The starting design was a 124-residue nanobody directed against a DUF3127 domain-containing protein from Allomuricauda.

Target sequence: MDIDIIGVVHHKGEIETFGQNGFQKATVTMMTVEQNPQYYPVELWQHNTDLLDDLEEGKNYKIRCGLRGRIGETQNGSRAFLSLVGWKVTPL

Starting nanobody sequence: QVQLQESGGGLVQTGGSLRLSCKASGRTFSIGQMAWSRQAPGKQREFVASITLLRGRTYYSGSVKGRFTVSRDNAKETVYLQMNDLKPEDSAVYYCAAWARPYGTSGGYFVEYWGRGTQVTVSS

Backbone model:
């Protein structure tokens, strides 16, 4: 299931490496252009971190994201968590 | 689906060099990234190096940076790990991994595949 996040790159995070297997991720915070701006963390996983080269802070883009949902355990029981996983960048 | 075959392991003296190869085969839509990890006896598997197959961007663990080089040959569907200035602590089974997108899935989705590994032994 895919969704498009449209807006301005508010912050372009650096590539971080996680775990013993070297999982690579960067987070790009997208800000919507509307009266009440919304801020969406778009995660770029593994090879999709290459898309960072196509993004500039302050510029407008459409980022197509896969929706990735999971169950995680918290101190308050089982909870659902959602990630926006970007995989295609289109300049606007 | 994706099958990975490592080769090039062996016995080498401290200070020596080896080149590992990992050939990918099988039916996939695309492989976006390949990587090397290693596991010594009694230790957890650790990341060594990775390369993206579209732009060739590389990443290295701190323990191998400057000594190891990962590279690719997309025509042969193969990635390489050139290991120079080898030390006894580099002795391990080296595993190849690939991240690939299955048919009919979102472009943000990928599955992780692993090879069977190749032994590298660095003598003192």
């Amino acid at each position: 299931m895919d969704i498009d996040i449209i807006g301005v790159v508010h912050h372009k995070g650096e590539i971080e490496t996680f775990g013993q297997n070297g999982f690579q991720k960067a987070t790009v915070t997208m800000m919507t252009v509307e009266q009440n701006p919304q801020y969406y963390p778009v995660e770029l996983w593994q090879h999709n971190t290459d898309l960072l080269d196509d993004l500039e802070e302050g510029k407008n883009y459409k980022i197509r994201c896969g929706l990735r949902g999971r169950i995680g355990e918290t101190q308050n029981g089982s909870r659902a968590f959602l990630s926006l996983v970007g995989w295609k960048v289109t300049p606007l | 689906q994706v099958q990975l075959q490592e080769s090039g392991g062996g016995l080498v003296q401290t200070g020596g060099s080896l080149r590992l190869s990992c050939k990918a085969s099988g039916r996939t839509f695309s492989i976006g990234q390949m990587a090397w990890s290693r596991q010594a006896p009694g230790k957890q598997r650790e990341f060594v190096a990775s390369i993206t197959l579209l732009r060739g961007r590389t990443y290295y663990s701190g323990s191998v940076k400057g000594r190891f080089t990962v590279s690719r040959d997309n025509a042969k569907e193969t990635v390489y790990l050139q290991m120079n200035d080898l030390k006894p602590e580099d002795s391990a089974v080296y595993y190849c991994a690939a991240w690939a997108r299955p048919y009919g899935t979102s472009g943000g989705y990928f599955v992780e595949y692993w090879g069977r590994g190749t032994q590298v032994t660095v003598s003192s």

All structures and changes in binding described here were computed, not measured. Numbering runs sequentially along each chain and follows no antibody scheme.

The nanobody's CDR2 sat against a short, acidic target helix, with T52, R55 and R57 gathered around target D50, while Y59 lay on target I15 and Q24. Binder Q33, W99 and F110 surrounded target Q46 and H47 at the start of that helix. Further along, CDR3 hydrogen-bonded to target D2 and R68. Framework residues Q44, F47 and W114 met the target's Q20–G22 stretch.

The first mutant was R55D, in CDR2. The arginine had rested against target D50 and formed salt bridges with D53 and D54. Its predicted binding was far weaker than that of the starting design. The mutant could not be placed reliably, probably because a negative charge now faced a cluster of carboxylates.

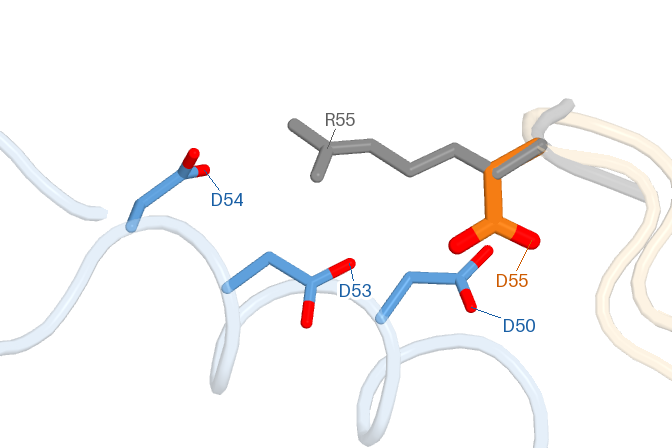
R55D laid onto the earlier pose near target D50, D53 and D54, with the old side chain gray, the new one orange and target residues blue. Here and below, any dashes link polar atoms that lie close in one sampled model; some don't hold up in repeat predictions, and the text doesn't count them.

Q33L and R57Y were tried together. In CDR1, Q33 had touched target Q46 and H47 and hydrogen-bonded to the H47 backbone, while R57 in CDR2 had paired with target D50. The prediction was poorer binding. No dependable pose emerged. Leucine cannot make that hydrogen bond and tyrosine lacks the charge, so either mutation could have been responsible.

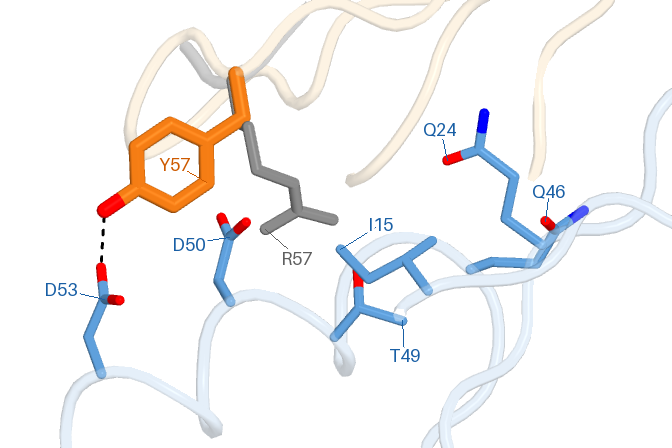
R57Y with target I15, Q24, Q46, T49, D50 and D53.

G108A added a methyl group in CDR3, where the glycine backbone had hydrogen-bonded to target R68. This form was predicted to perform better than the starting design, and it became the running best. Alanine kept the backbone bond and nestled against target V85 and W87, while binder S106 gained a hydrogen bond to W87. The methyl probably filled a small hydrophobic space.

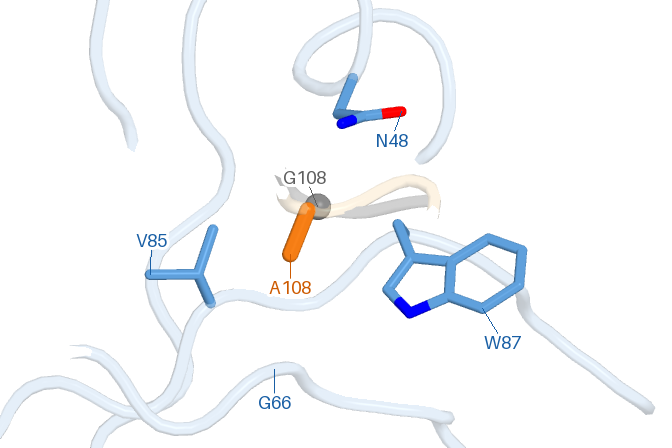
G108A with target N48, G66, V85 and W87.

Next door, G107T replaced a glycine whose backbone hydrogen-bonded to target N48. Built into the running best, it greatly loosened predicted binding. The pose became uncertain, suggesting that the loop needed glycine's flexibility or had no room for a branched side chain.

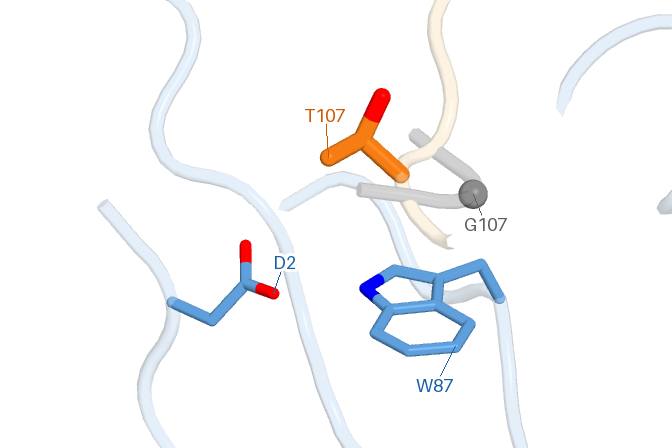
G107T with target D2 and W87.

R55S was combined with S106Y. In the running best, R55 lay against target D50, hydrogen-bonded to its backbone and paired with D54, while S106 hydrogen-bonded to target D2 and W87. With these mutations, the binder was expected to hold the target far less firmly. No clear binding mode remained. Lost charge at 55 and added bulk at 106 were both plausible causes.

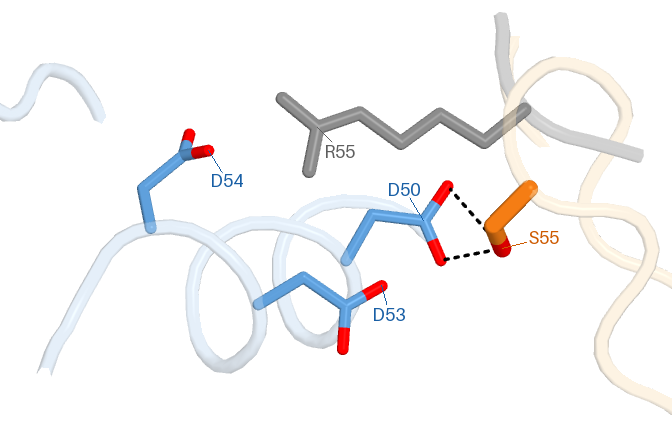
R55S with target D50, D53 and D54.

Another pair, G32S and R55Q, changed a CDR1 glycine that only grazed target H47 and the arginine engaging D50 and D54. Computed binding was much weaker than that of the running best. The complex had no trustworthy arrangement, and this mutant alone could not separate the two effects.

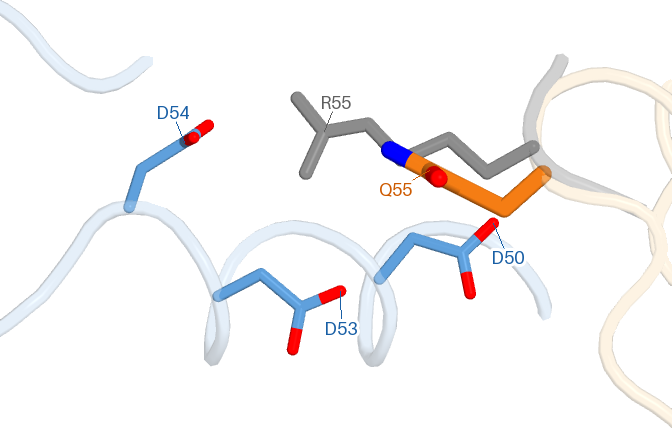
R55Q with target D50, D53 and D54.

Q33N shortened the side chain that touched target Q46 and H47 and bonded to the H47 backbone. The modelled result was poorer binding. Asparagine still touched H47 but lost Q46 and the hydrogen bond. Binder S106 also let go of target W87, and F110 of H47. The amide apparently needed glutamine's full reach.

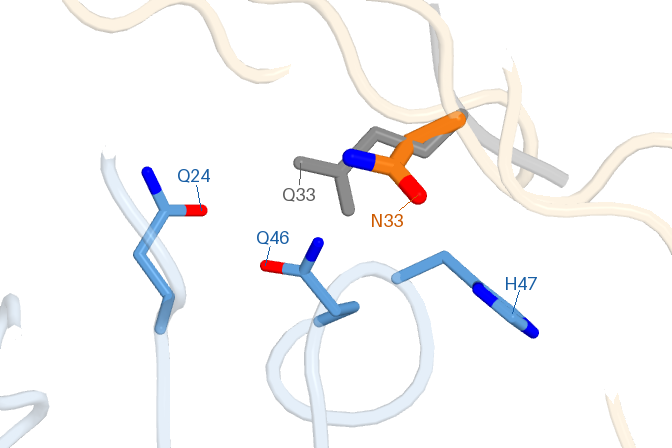
Q33N with target Q24, Q46 and H47.

T52L replaced a CDR2 threonine tucked against target H47 and D50, with a hydrogen bond to the latter. This form was predicted to perform far worse than the running best. It found no settled position, perhaps because leucine removed the hydroxyl and crowded the helix.

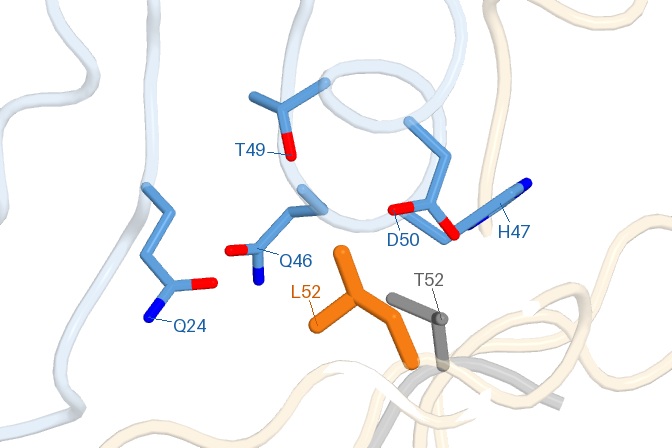
T52L with target Q24, Q46, H47, T49 and D50.

R55Q was then tried alone, again altering the side chain that engaged target D50 and D54. The mutation sharply loosened computed binding. Glutamine still leaned on D50 but made neither the backbone hydrogen bond nor the salt bridge, so a long polar side chain seemed no substitute for a charged one. This mutation could have accounted for the earlier paired result without G32S.

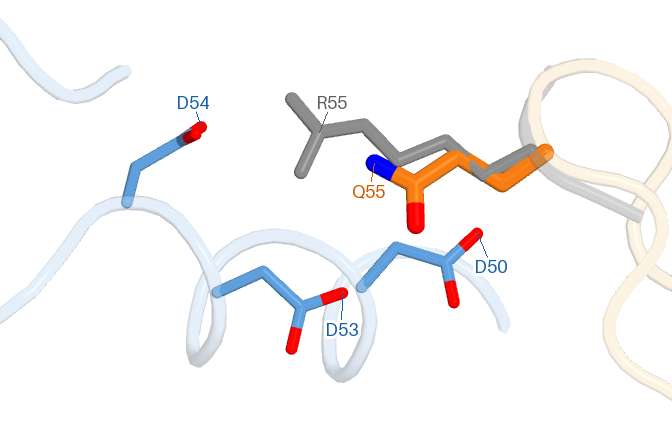
R55Q with target D50, D53 and D54.

S30G trimmed a CDR1 serine that had no lasting contact with the target. The binder was predicted to hold on about as firmly, and the mutation was not kept. Glycine made no regular contact either, as would suit a position outside the interface.

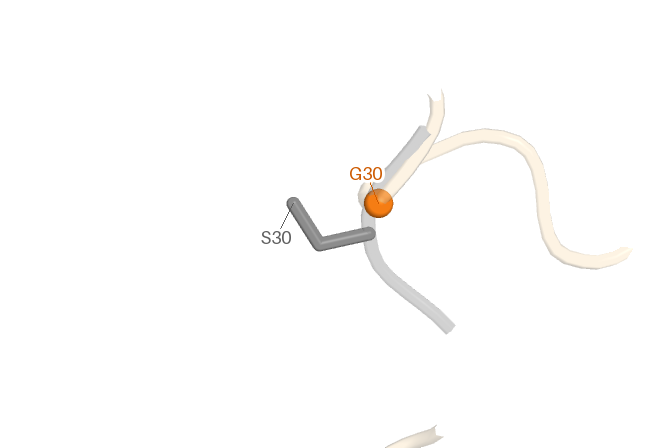
S30G, with no target residue near enough to draw.

A108V enlarged the alanine that sat against target V85 and W87 and bonded to R68 through its backbone. Predicted binding was far weaker than that of the running best. The mutant could not be positioned with confidence. Taken with glycine and alanine, this suggested room for a methyl but not for a branched group.

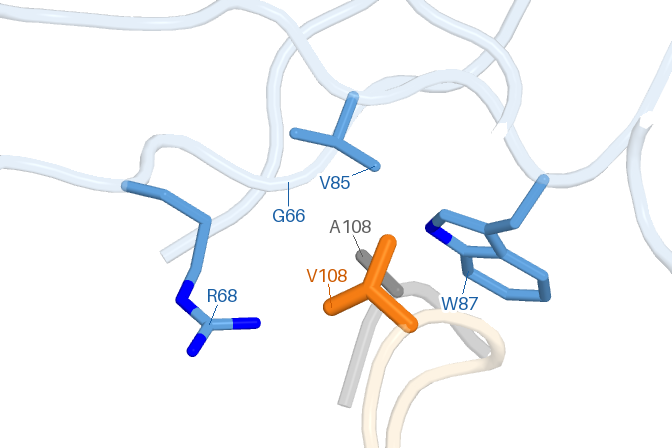
A108V with target G66, R68, V85 and W87.

Y59R changed a CDR2 tyrosine that, in the running best, lay on target T17 and Q24. Modelled binding was essentially unaffected, and tyrosine stayed. Arginine lay along I15 and Q24 and hydrogen-bonded to T17, while binder S50 gained a bond to Q24. Either long side chain seemed able to cover this surface.

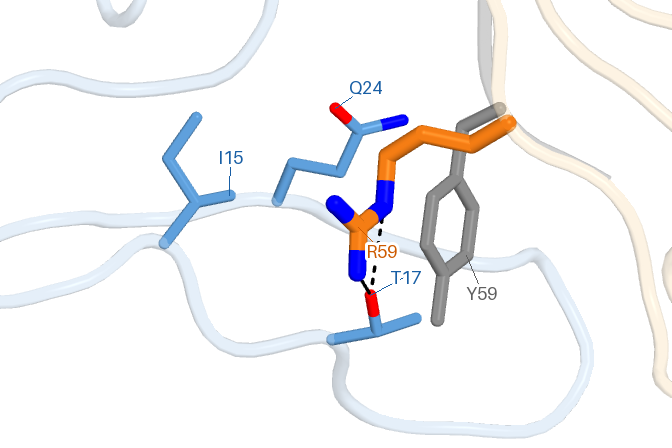
Y59R with target I15, T17 and Q24.

L54E put a charge on a CDR2 position that did not consistently touch the target. This form was predicted to outperform the running best and took its place. Glutamate also stayed clear of the target, so contacts did not explain the gain. An exposed loop position may simply have suited a polar residue.

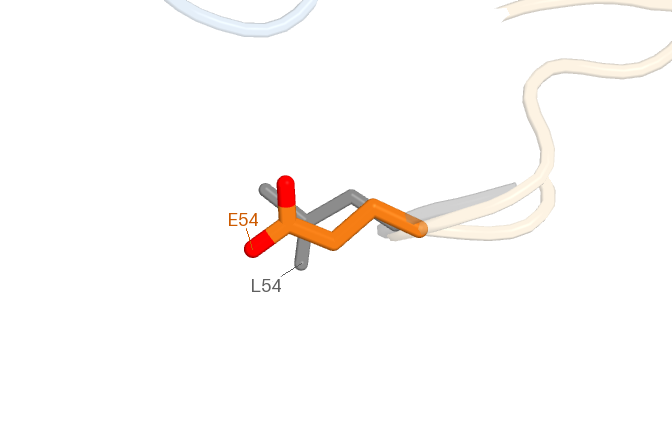
L54E, with no target residue near enough to draw.

E54I then exchanged that non-contacting glutamate for a branched hydrophobic residue. The mutation loosened predicted binding. Isoleucine made no stable contact, and elsewhere binder W99 lost touch with target Q46. Glutamate had now outdone both leucine and isoleucine, presumably through an indirect effect.

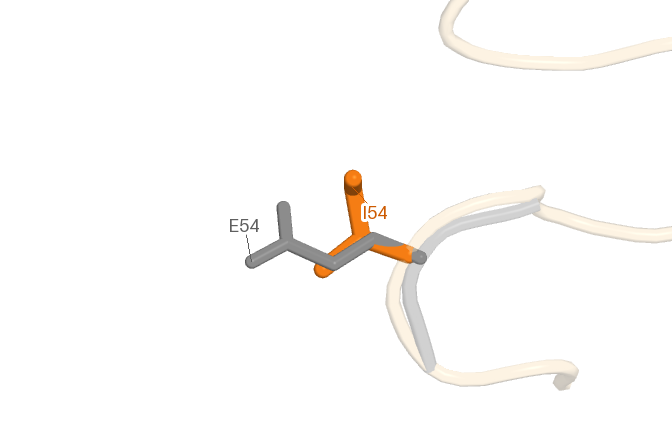
E54I, with no target residue near enough to draw.

Y109S removed a CDR3 ring that rested on target R68. The binder was expected to hold the target about as firmly, and the running best stood. Serine only brushed R68, binder A108 lost its contact with W87, and Q33 gained one with H47. The ring appeared dispensable.

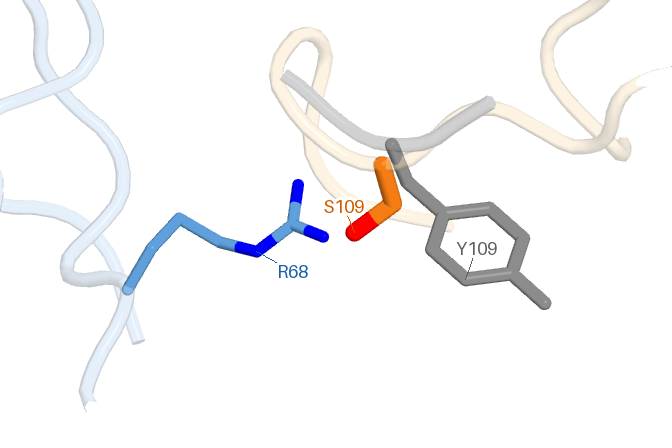
Y109S with target R68.

R55N put a short amide in place of the arginine bonded to target D50 and D54. Computed binding was far weaker than that of the running best. No reliable pose was found. Like glutamine, asparagine offered the acidic helix no positive charge, and it had even less reach.

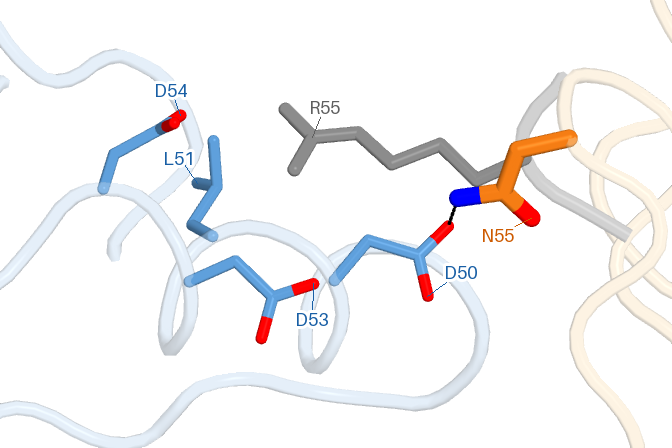
R55N with target D50, L51, D53 and D54.

Y109H and F110Y came together in CDR3, where Y109 had rested on target R68 and F110, at this stage, on target W45. The prediction was improved binding, and the double mutant became the running best. H109 made no persistent contact, whereas Y110 lay against target H47 and hydrogen-bonded to it. Binder W99 picked up W45, and R57 lost a contact with I15. The rearrangement around H47 and W45 may have helped, but neither mutation was tested alone.

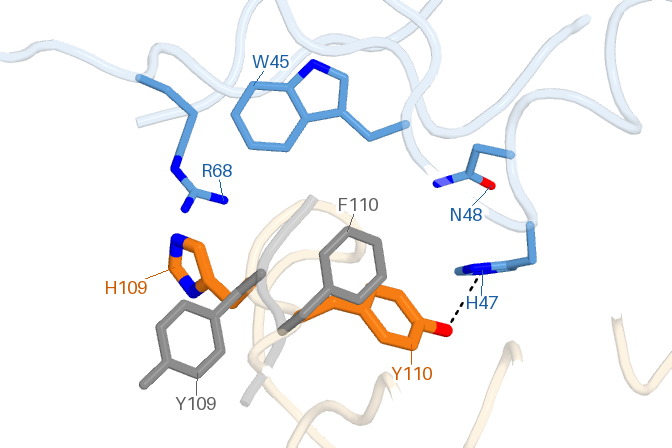
F110Y and Y109H with target W45, H47, N48 and R68.

Y110L replaced the tyrosine that lay against and hydrogen-bonded to target H47. This form was predicted to perform about on a par with the running best, which was retained. Leucine contacted Q46 and H47 without the hydrogen bond, and binder W99 lost F23 and W45. Covering H47 may therefore have mattered more than bonding to it.

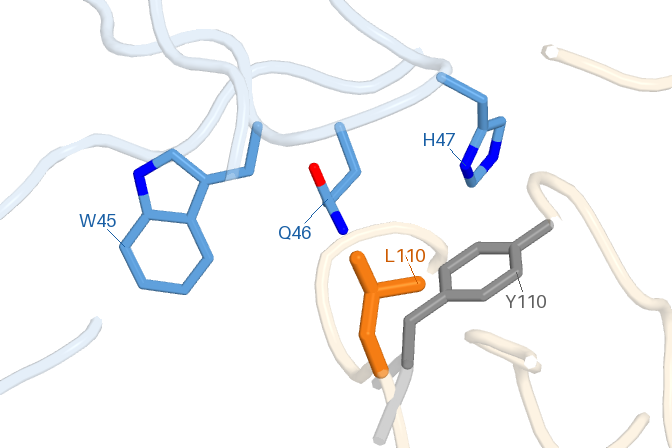
Y110L with target W45, Q46 and H47.

Y103P and H109D changed two CDR3 residues, neither in regular contact with the target. Together they loosened modelled binding. P103 remained out of contact, D109 formed a salt bridge with target R68, and binder S106 regained its bond to W87. However, Y110 left H47 for W45, which W99 no longer touched. Either mutation could have shifted the loop, and the new salt bridge evidently did not compensate.

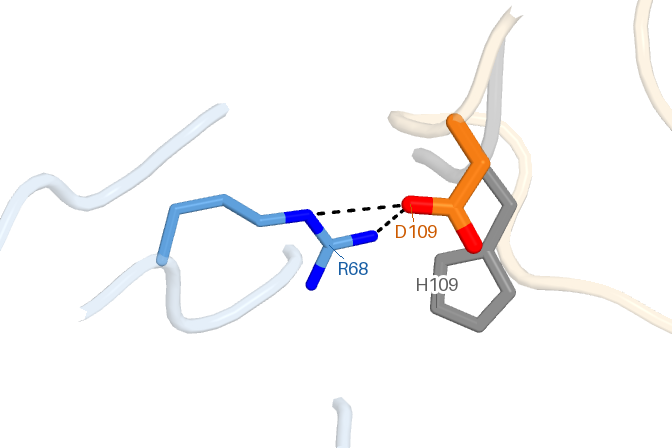
H109D with target R68.

The best design overall carried L54E, G108A, Y109H and F110Y. It was predicted to bind far better than the start, with a confidently modelled interface.

Final nanobody sequence: QVQLQESGGGLVQTGGSLRLSCKASGRTFSIGQMAWSRQAPGKQREFVASITLERGRTYYSGSVKGRFTVSRDNAKETVYLQMNDLKPEDSAVYYCAAWARPYGTSGAHYVEYWGRGTQVTVSS

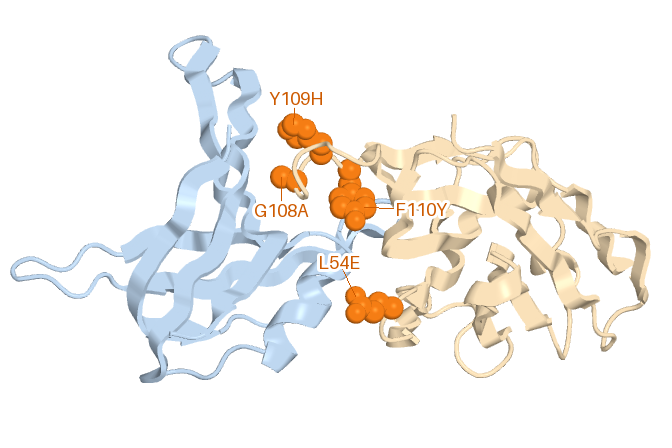
The whole final complex, with the target pale blue, the binder pale orange and the side chains that differ from the start as orange spheres.

The predictions favored, above all, a binder that met the target's acidic D50, D53 and D54 with arginine at 55, supported by R57 and a small hydrogen-bonding T52. Every mutant lacking R55 fared far worse, although lysine was not tried. Around target Q46 and H47, they favored full-length glutamine at binder 33 and tyrosine or leucine at 110, with W99 alongside. In the CDR3 stretch facing target N48, R68, V85 and W87, they favored glycine at 107 and alanine at 108. The framework contacts with target Q20–G22 persisted but were never tested by mutation.

Binder positions 30, 59 and 109 tolerated the single substitutions tried, and 54 did best as glutamate despite making no lasting contact. The changes to avoid, on these predictions, were an acidic or neutral residue at 55, a shorter amide at 33, hydrophobic bulk at 52 and branched side chains at 107 or 108.